# Tuning a minibinder against a Bacillus DUF4937 protein

Our target was a DUF4937 domain-containing protein from Bacillus. Its site combined an exposed β-strand edge, a largely hydrophobic pocket and helices bearing charged side chains.

Target sequence: MLIKKIVCETDVANAEVFAQAQSRWGALSRVNGFVKQAGGWRKNADGLFIAEIISVWENRQAYDHFMENEHDRIYEENEQKAAILSIEVMLYEEDEPFIHGLLHHPDIRYEPDWTVVRT

Starting minibinder, 91 residues: MKFVRERKREKVPREKAREIFQFLLAYLEFRREIAKMDAKIVVNGNGVTILSPRAKAIQKKIKEVKVEEYSDEEIEKMLEELMDKVIKWLF

The predicted pose of the binder on its target:
């Protein structure tokens, strides 16, 4: 499966804006080849507001199709850009048995409203 | 792949603005090829830091921005808009 890991820095003025925007990705649940998404805030980030988001895709082709055809509409509607100071993105393949651990990391305080599951 | 936008930055000097535009436009145009590279972009008051030599080589393939035709304020707005597009493509 393809994993997208997003790590974003925000600041105190924009952390709530980021969280509200991130809660509006529900349209992902109907995207072809989407599996699930979860995220939250890193614990013990000294004076930093660091968000981590993991999304899981069946394969790279499904992810690439989403990014080319569906992503920008959802992104623009959610006003995400105003809250992002830095972004790091990793794309890698992972076997299904290891995906649970990626979505349940002990260092993350998960936001329930950021969770999206395939319908 | 990693991009960093420093929230608290000084204005980019005009003599550096052309290089930054060329890199950001090349990044948006050739994003599939660049996504295979380790690239870090930091924009601050002293300019742009680019950590991938291959990303700089791609800059030569795009239309030159005539920075002389723009005010300092227009340059900063254009840079912010291009950075927003790069973040959108990554997110």
């Amino acid at each position: 499966m393809l994993i997208k890991k997003i790590v974003c820095e925000t600041d105190v003025a924009n952390a709530e804006v980021f969280a509200q925007a991130q809660s509006r990705w529900g349209a992902l649940s109907r995207v072809n080849g989407f599996v699930k998404q979860a995220g939250g805030w890193r614990k013990n980030a000294d004076g930093l507001f660091i968000a981590e988001i993991i999304s899981v895709w069946e394969n790279r082709q499904a992810y690439d199709h989403f990014m080319e055809n569906e992503h920008d509409r959802i992104y623009e509607e959610n006003e995400q850009k105003a809250a992002i100071l830095s972004i790091e993105v990793m794309l890698y393949e992972e076997d299904e048995p290891f995906i649970h651990g990626l979505l349940h990391h002990p260092d993350i305080r998960y936001e329930p409203d950021w969770t999206v599951v395939r319908t | 792949m990693k991009f960093v936008r420093e929230r608290k930055r000084e204005k980019v000097p005009r003599e550096k603005a052309r290089e930054i535009f060329q890199f950001l436009l090349a990044y948006l145009e050739f994003r599939r090829e660049i996504a295979k590279m380790d690239a870090k972009i930091v924009v601050n008051g002293n300019g742009v830091t680019i950590l991938s030599p291959r990303a700089k080589a791609i800059q030569k393939k795009i239309k030159e921005v005539k920075v002389e035709e723009y005010s300092d304020e227009e340059i900063e707005k254009m840079l912010e808009e291009l950075m927003d597009k790069v973040i959108k493509w990554l997110f």

The structures and shifts in binding described here were predicted by a computer model, not observed in experiments.

At the start, the binder's first strand paired with target Leu85, Ile87 and Val89. Its first and third helices met the target's helices, and its last residue, Phe91, sat in the pocket. Each mutant was built on, and compared with, the best design so far: the incumbent.

## Mutant 1

With leucine in place of Arg31 and aspartate in place of Leu90, the binder was less likely to bind, by the model. Leu90 had rested against target Ile87, whereas Arg31 had no stable partner. A charge beside that hydrophobic surface may have been costly, but the new pose was too uncertain to tell.

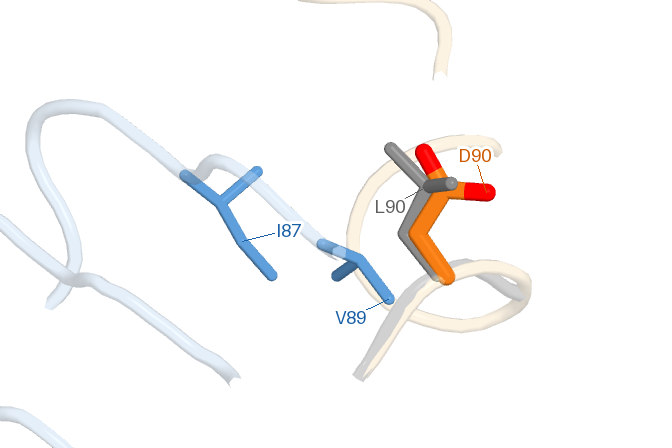
Aspartate (orange) in place of binder Leu90 (gray), with target Ile87 and Val89 (blue). Throughout, dashed lines are the polar contacts of just the one model drawn; only those that persist from model to model count as bonds in the text.

## Mutant 2

Alanine in place of Phe3 and isoleucine in place of Arg7 sent computed binding sharply up, and this became the incumbent. The binder strand slid four residues along the target's edge: position 3 switched its backbone pairing from target Ile87 to Leu91, Arg5 paired with target Val89, and Ile7 took over target Ile87. Isoleucine suits strands and may have favored this register, though neither change was tested alone.

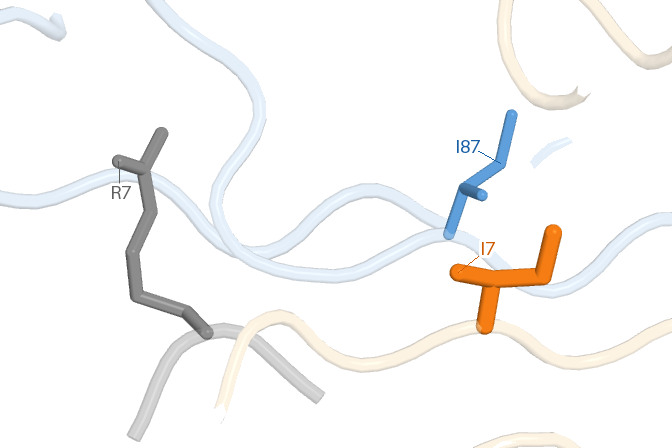
Isoleucine in place of binder Arg7 by target Ile87, with the old binder laid onto the new pose.

## Mutant 3

Aspartate in place of Glu6 and proline in place of Asp84 were predicted to weaken binding greatly. Position 6 left target Glu88, position 84 left target Lys81, and the binder shifted, losing Ala3's pairing with target Leu91. Proline lacks a backbone amide hydrogen and plausibly disturbed the third helix.

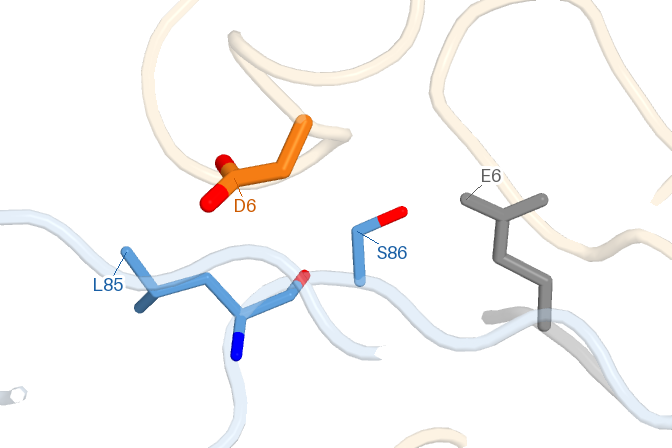
Aspartate in place of binder Glu6 near target Leu85 and Ser86, with the old binder laid onto the new pose.

## Mutant 4

Isoleucine in place of Arg5, with arginine in place of Lys36, was predicted to be neutral, so the incumbent stayed. Position 5 kept its backbone bond to target Val89. Arg36 formed a salt bridge with target Asp64 but approached target Arg60, so attraction and repulsion may have cancelled.

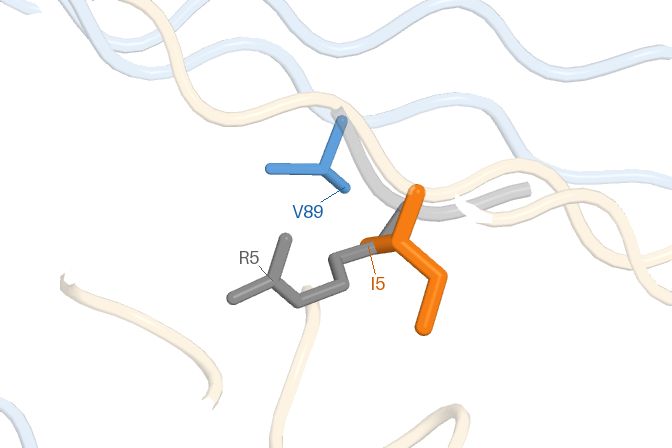
Isoleucine in place of binder Arg5, with target Val89.

## Mutant 5

Valine in place of the binder's Ile87 and isoleucine in place of Leu90 left computed binding about level. The valine still touched target Ile84 and Ile87, while Ile90 kept the backbone bond to target Lys4 and leaned on target Ile87 and Val89. Similar hydrophobic side chains seemed interchangeable here.

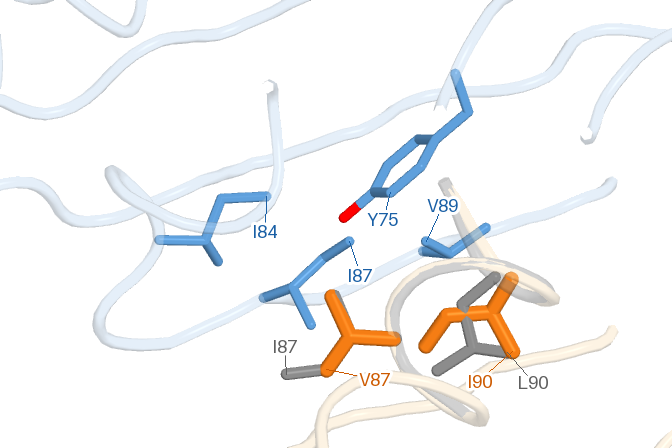
Isoleucine in place of binder Leu90 and valine in place of binder Ile87, with target Tyr75, Ile84, Ile87 and Val89.

## Mutant 6

The mutant with histidine in place of Arg31 and arginine in place of Phe91 ranked far worse. Position 31 lost only a glancing contact with target Asp72. Arg91 hydrogen-bonded to target Gln22 and Gln80 but gave up the ring's contacts with target Cys8, Phe18 and Ile84. Burying a charge in this pocket was the likely cost.

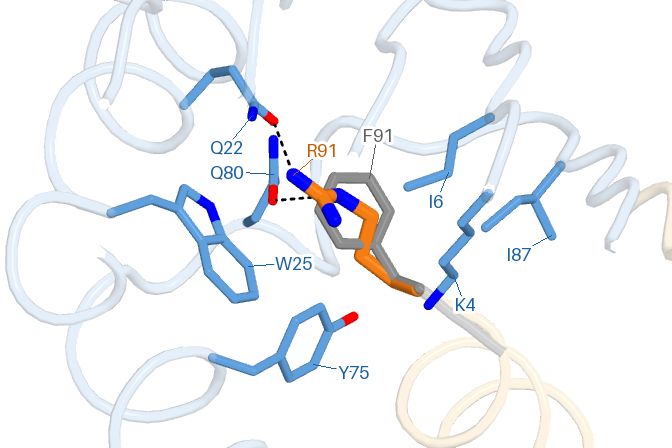
Arginine in place of binder Phe91, with target Gln22, Trp25, Tyr75 and Gln80.

## Mutant 7

Histidine in place of Arg32 and proline in place of Asp84 were predicted to be strongly deleterious. His32 touched target Glu68 without the former salt bridge, and Pro84 lost target Lys81. The binder shifted much as in mutant 3, casting suspicion on the shared proline.

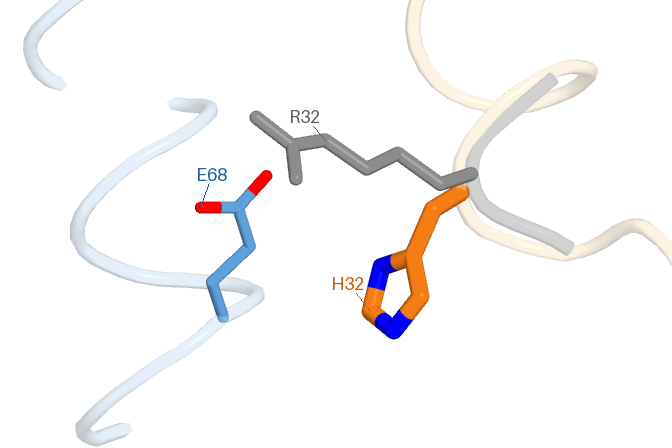
Histidine in place of binder Arg32, with target Glu68.

## Mutant 8

With threonine in place of Ala3 and histidine in place of Phe91, the design ranked about the same. Thr3 preserved the backbone pairing with target Leu91. His91 lost target Cys8, Phe18 and Ile84, but stayed against Trp25 and Tyr75 and hydrogen-bonded to Gln22. The pocket apparently accepted a polar ring that could remain uncharged.

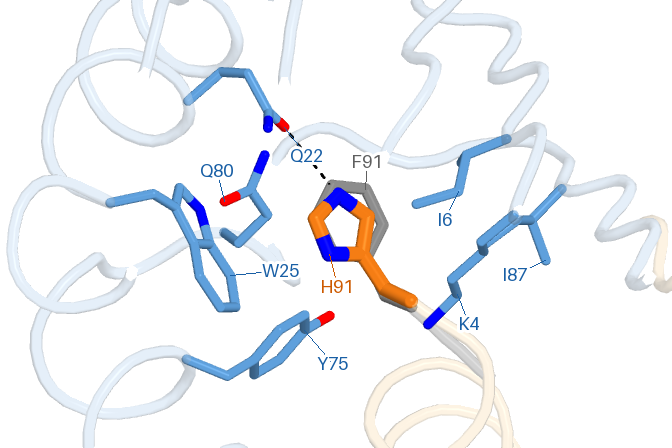
Histidine in place of binder Phe91, with target Ile6, Gln22, Trp25 and Tyr75.

## Mutant 9

Tyrosine in place of Met1 and methionine in place of Arg5 made little difference to computed binding. Position 1 traded faint contacts with target Leu91 and Tyr92 for a hydrogen bond to target Arg60. Position 5 again held target Val89 through its backbone, which seemed to matter more than its side chain.

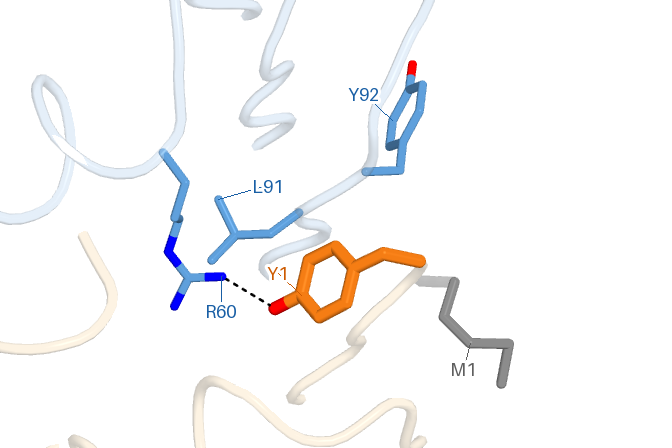
Tyrosine in place of binder Met1, with target Arg60, Leu91 and Tyr92.

## Mutant 10

Leucine in place of Ala35 and glutamine in place of Phe91 were predicted to be neutral. Leu35 exchanged a backbone bond to target Arg60 for contact with target Met67. Gln91 retained target Lys4, Tyr75 and Ile87 but left much of the pocket untouched. Gains elsewhere, including a salt bridge from binder Lys36 to target Glu68, may have compensated.

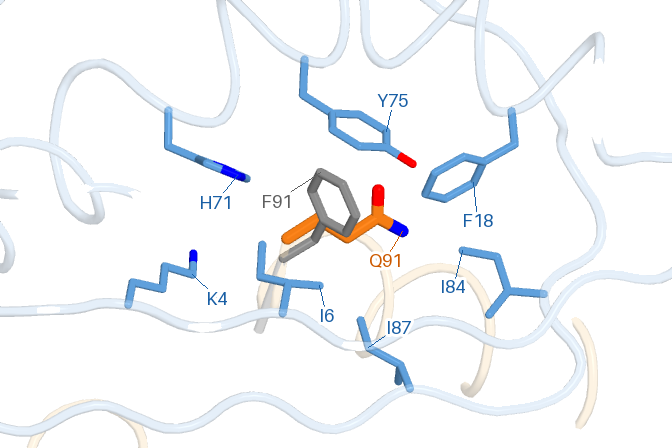
Glutamine in place of binder Phe91, with target Lys4, Phe18, Tyr75 and Ile87.

## Mutant 11

With tyrosine in place of Ile7 and valine in place of Ala35, computed binding went down. Both positions kept their backbone bonds, to target Ile87 and Arg60 respectively, so the contacts did not explain the drop.

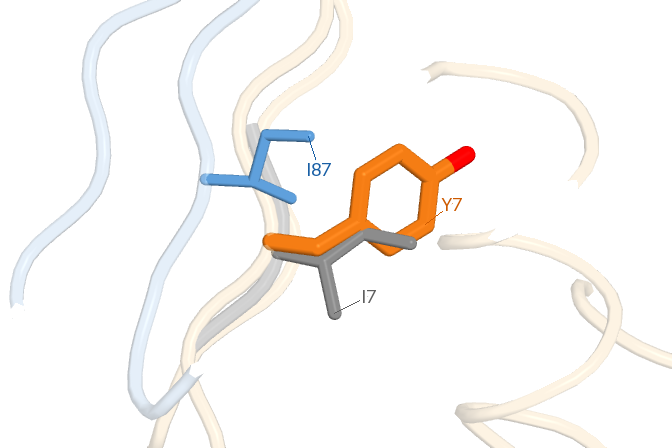
Tyrosine in place of binder Ile7, with target Ile87.

## Mutant 12

Glycine in place of Leu90 and aspartate in place of Phe91 made the design far less likely to bind, by the model. Both original residues had held target Lys4 through their backbones, with the ring filling the pocket. No reliable pose emerged, but glycine could have loosened the helix end, and aspartate would have brought charge among hydrophobic residues.

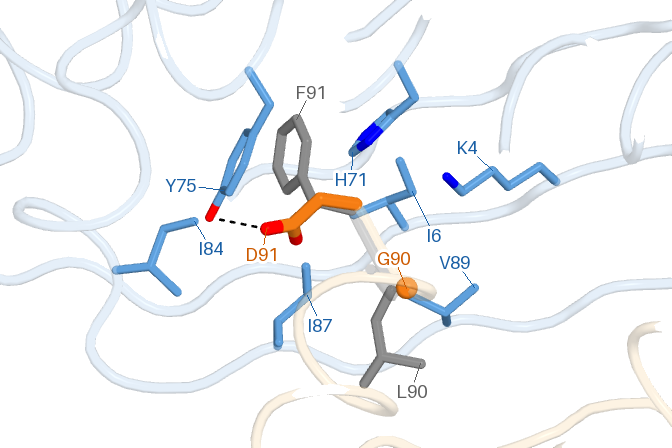
Aspartate in place of binder Phe91 and glycine in place of Leu90, with target Lys4, Ile6, Tyr75 and Ile87.

## Mutant 13

Methionine in place of Arg31 and serine in place of Arg32 ranked about level with the incumbent. Neither new residue made lasting contact, so Arg32's salt bridge with target Glu68 appeared dispensable.

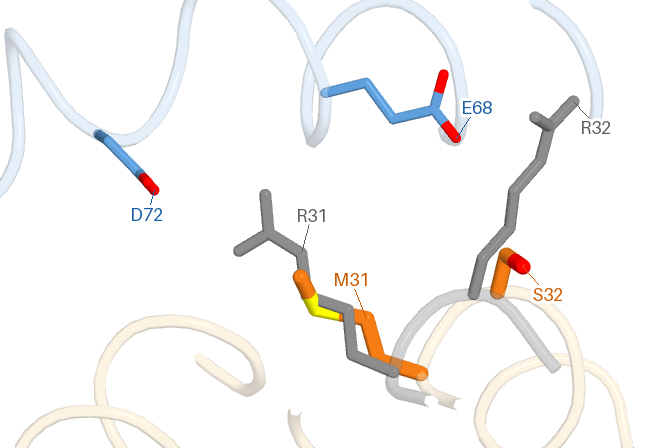
Serine in place of binder Arg32 and methionine in place of Arg31, with target Glu68 and Asp72.

## Mutant 14

Isoleucine in place of Glu6 and lysine in place of Trp89 were predicted to strengthen binding, and both were carried forward. Ile6 lay against target Glu88 without glutamate's like charge. Where tryptophan had only grazed target Met67 and Asp72, Lys89 took over the Asp72 salt bridge from binder Lys88. Binder Arg31 also bridged to target Glu68. Either change could have improved the match to this acidic surface.

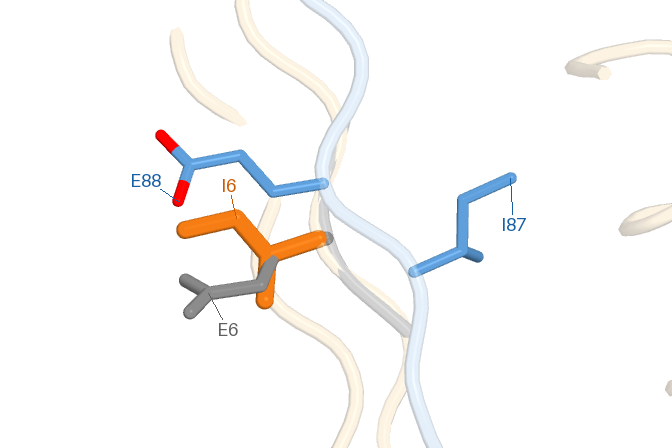
Isoleucine in place of binder Glu6, with target Ile87 and Glu88.

## Mutant 15

With leucine in place of Arg5 and glutamate in place of Ala35, computed binding held steady and the incumbent stayed. Leu5 kept the pairing with target Val89. Glu35 replaced a backbone bond to target Arg60 with a salt bridge, perhaps an even trade.

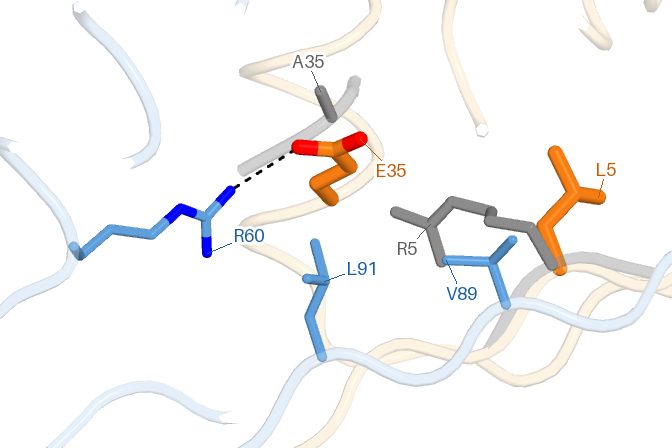
Leucine in place of binder Arg5 and glutamate in place of Ala35, with target Arg60, Val89 and Leu91.

## Mutant 16

Phenylalanine in place of Ala3 and leucine in place of Arg5 were predicted to be beneficial, giving a new incumbent. Both backbone pairings survived, and the restored Phe3, now in the shifted register, laid its ring against target Leu91. Since Leu5 had also appeared in a neutral mutant, the ring was a plausible contributor, though it was not tested alone.

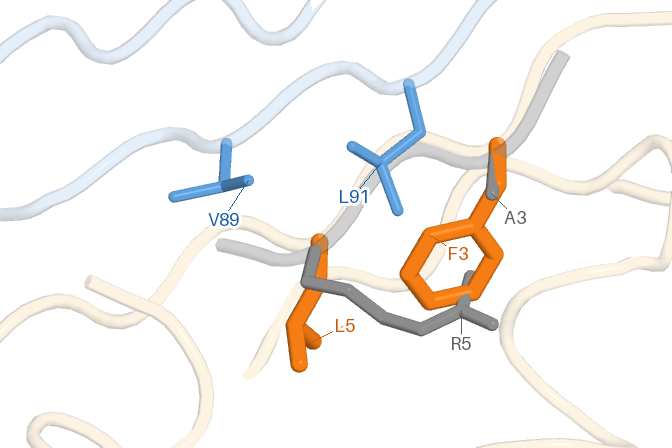
Phenylalanine in place of binder Ala3 and leucine in place of Arg5, with target Val89 and Leu91.

## Mutant 17

Proline in place of Ile6 and tyrosine in place of Phe91 were predicted to weaken binding. Tyr91 kept the pocket contacts and added hydrogen bonds to target Gln22 and Gln80. Pro6, however, left target Glu88, and the pose shifted, separating Phe3 from target Leu91. Proline probably disrupted the strand, leaving tyrosine's own effect unknown.

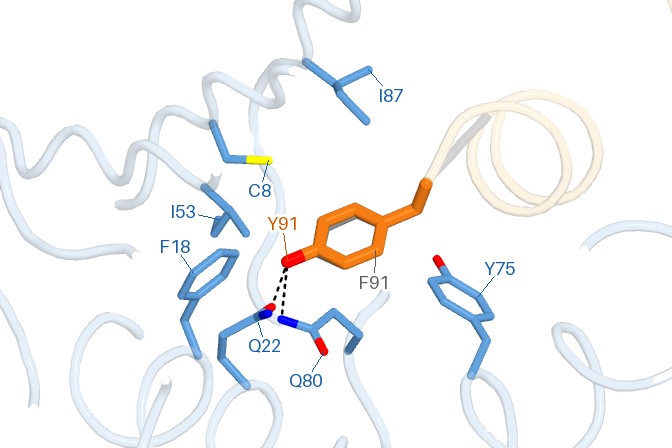
Tyrosine in place of binder Phe91, with target Phe18, Gln22, Tyr75 and Gln80.

## What this target wanted

Mutant 16 was the overall best, ranking far better than the start, with a confidently predicted interface. It carried leucine in place of Arg5, isoleucine in place of both Glu6 and Arg7, and lysine in place of Trp89.

Final sequence: MKFVLIIKREKVPREKAREIFQFLLAYLEFRREIAKMDAKIVVNGNGVTILSPRAKAIQKKIKEVKVEEYSDEEIEKMLEELMDKVIKKLF

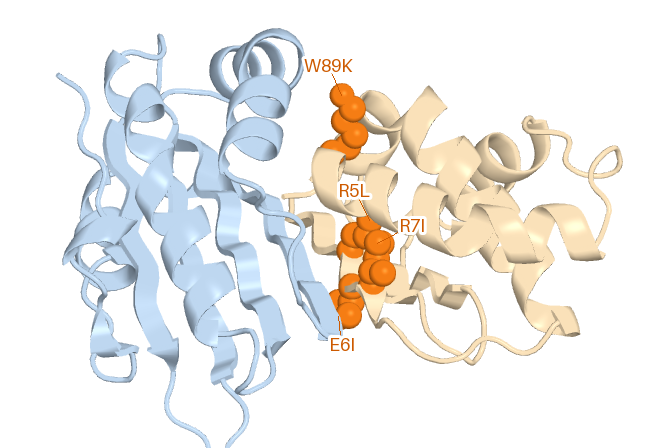
The final complex, with the target pale blue, the binder pale orange and side chains that differ from the start as orange spheres.

The predictions favored a binder strand whose positions 3, 5, 7 and 9 paired with target Leu91, Val89, Ile87 and Leu85. The best version had phenylalanine at 3 and isoleucine at 6 and 7, while position 5 accepted varied side chains. At the binder's other end, they favored aliphatic residues at 87 and 90, lysines at 88 and 89 facing target Glu76 and Asp72, and an uncharged residue such as phenylalanine at 91, its backbone held by target Lys4.

Salt bridges from the first helix seemed to add little. With the caution that changes always came in pairs, the predictions argued against proline at binder positions 6 or 84, an acid facing target Glu88, aspartate or glycine at binder position 90, and a charged side chain in the pocket.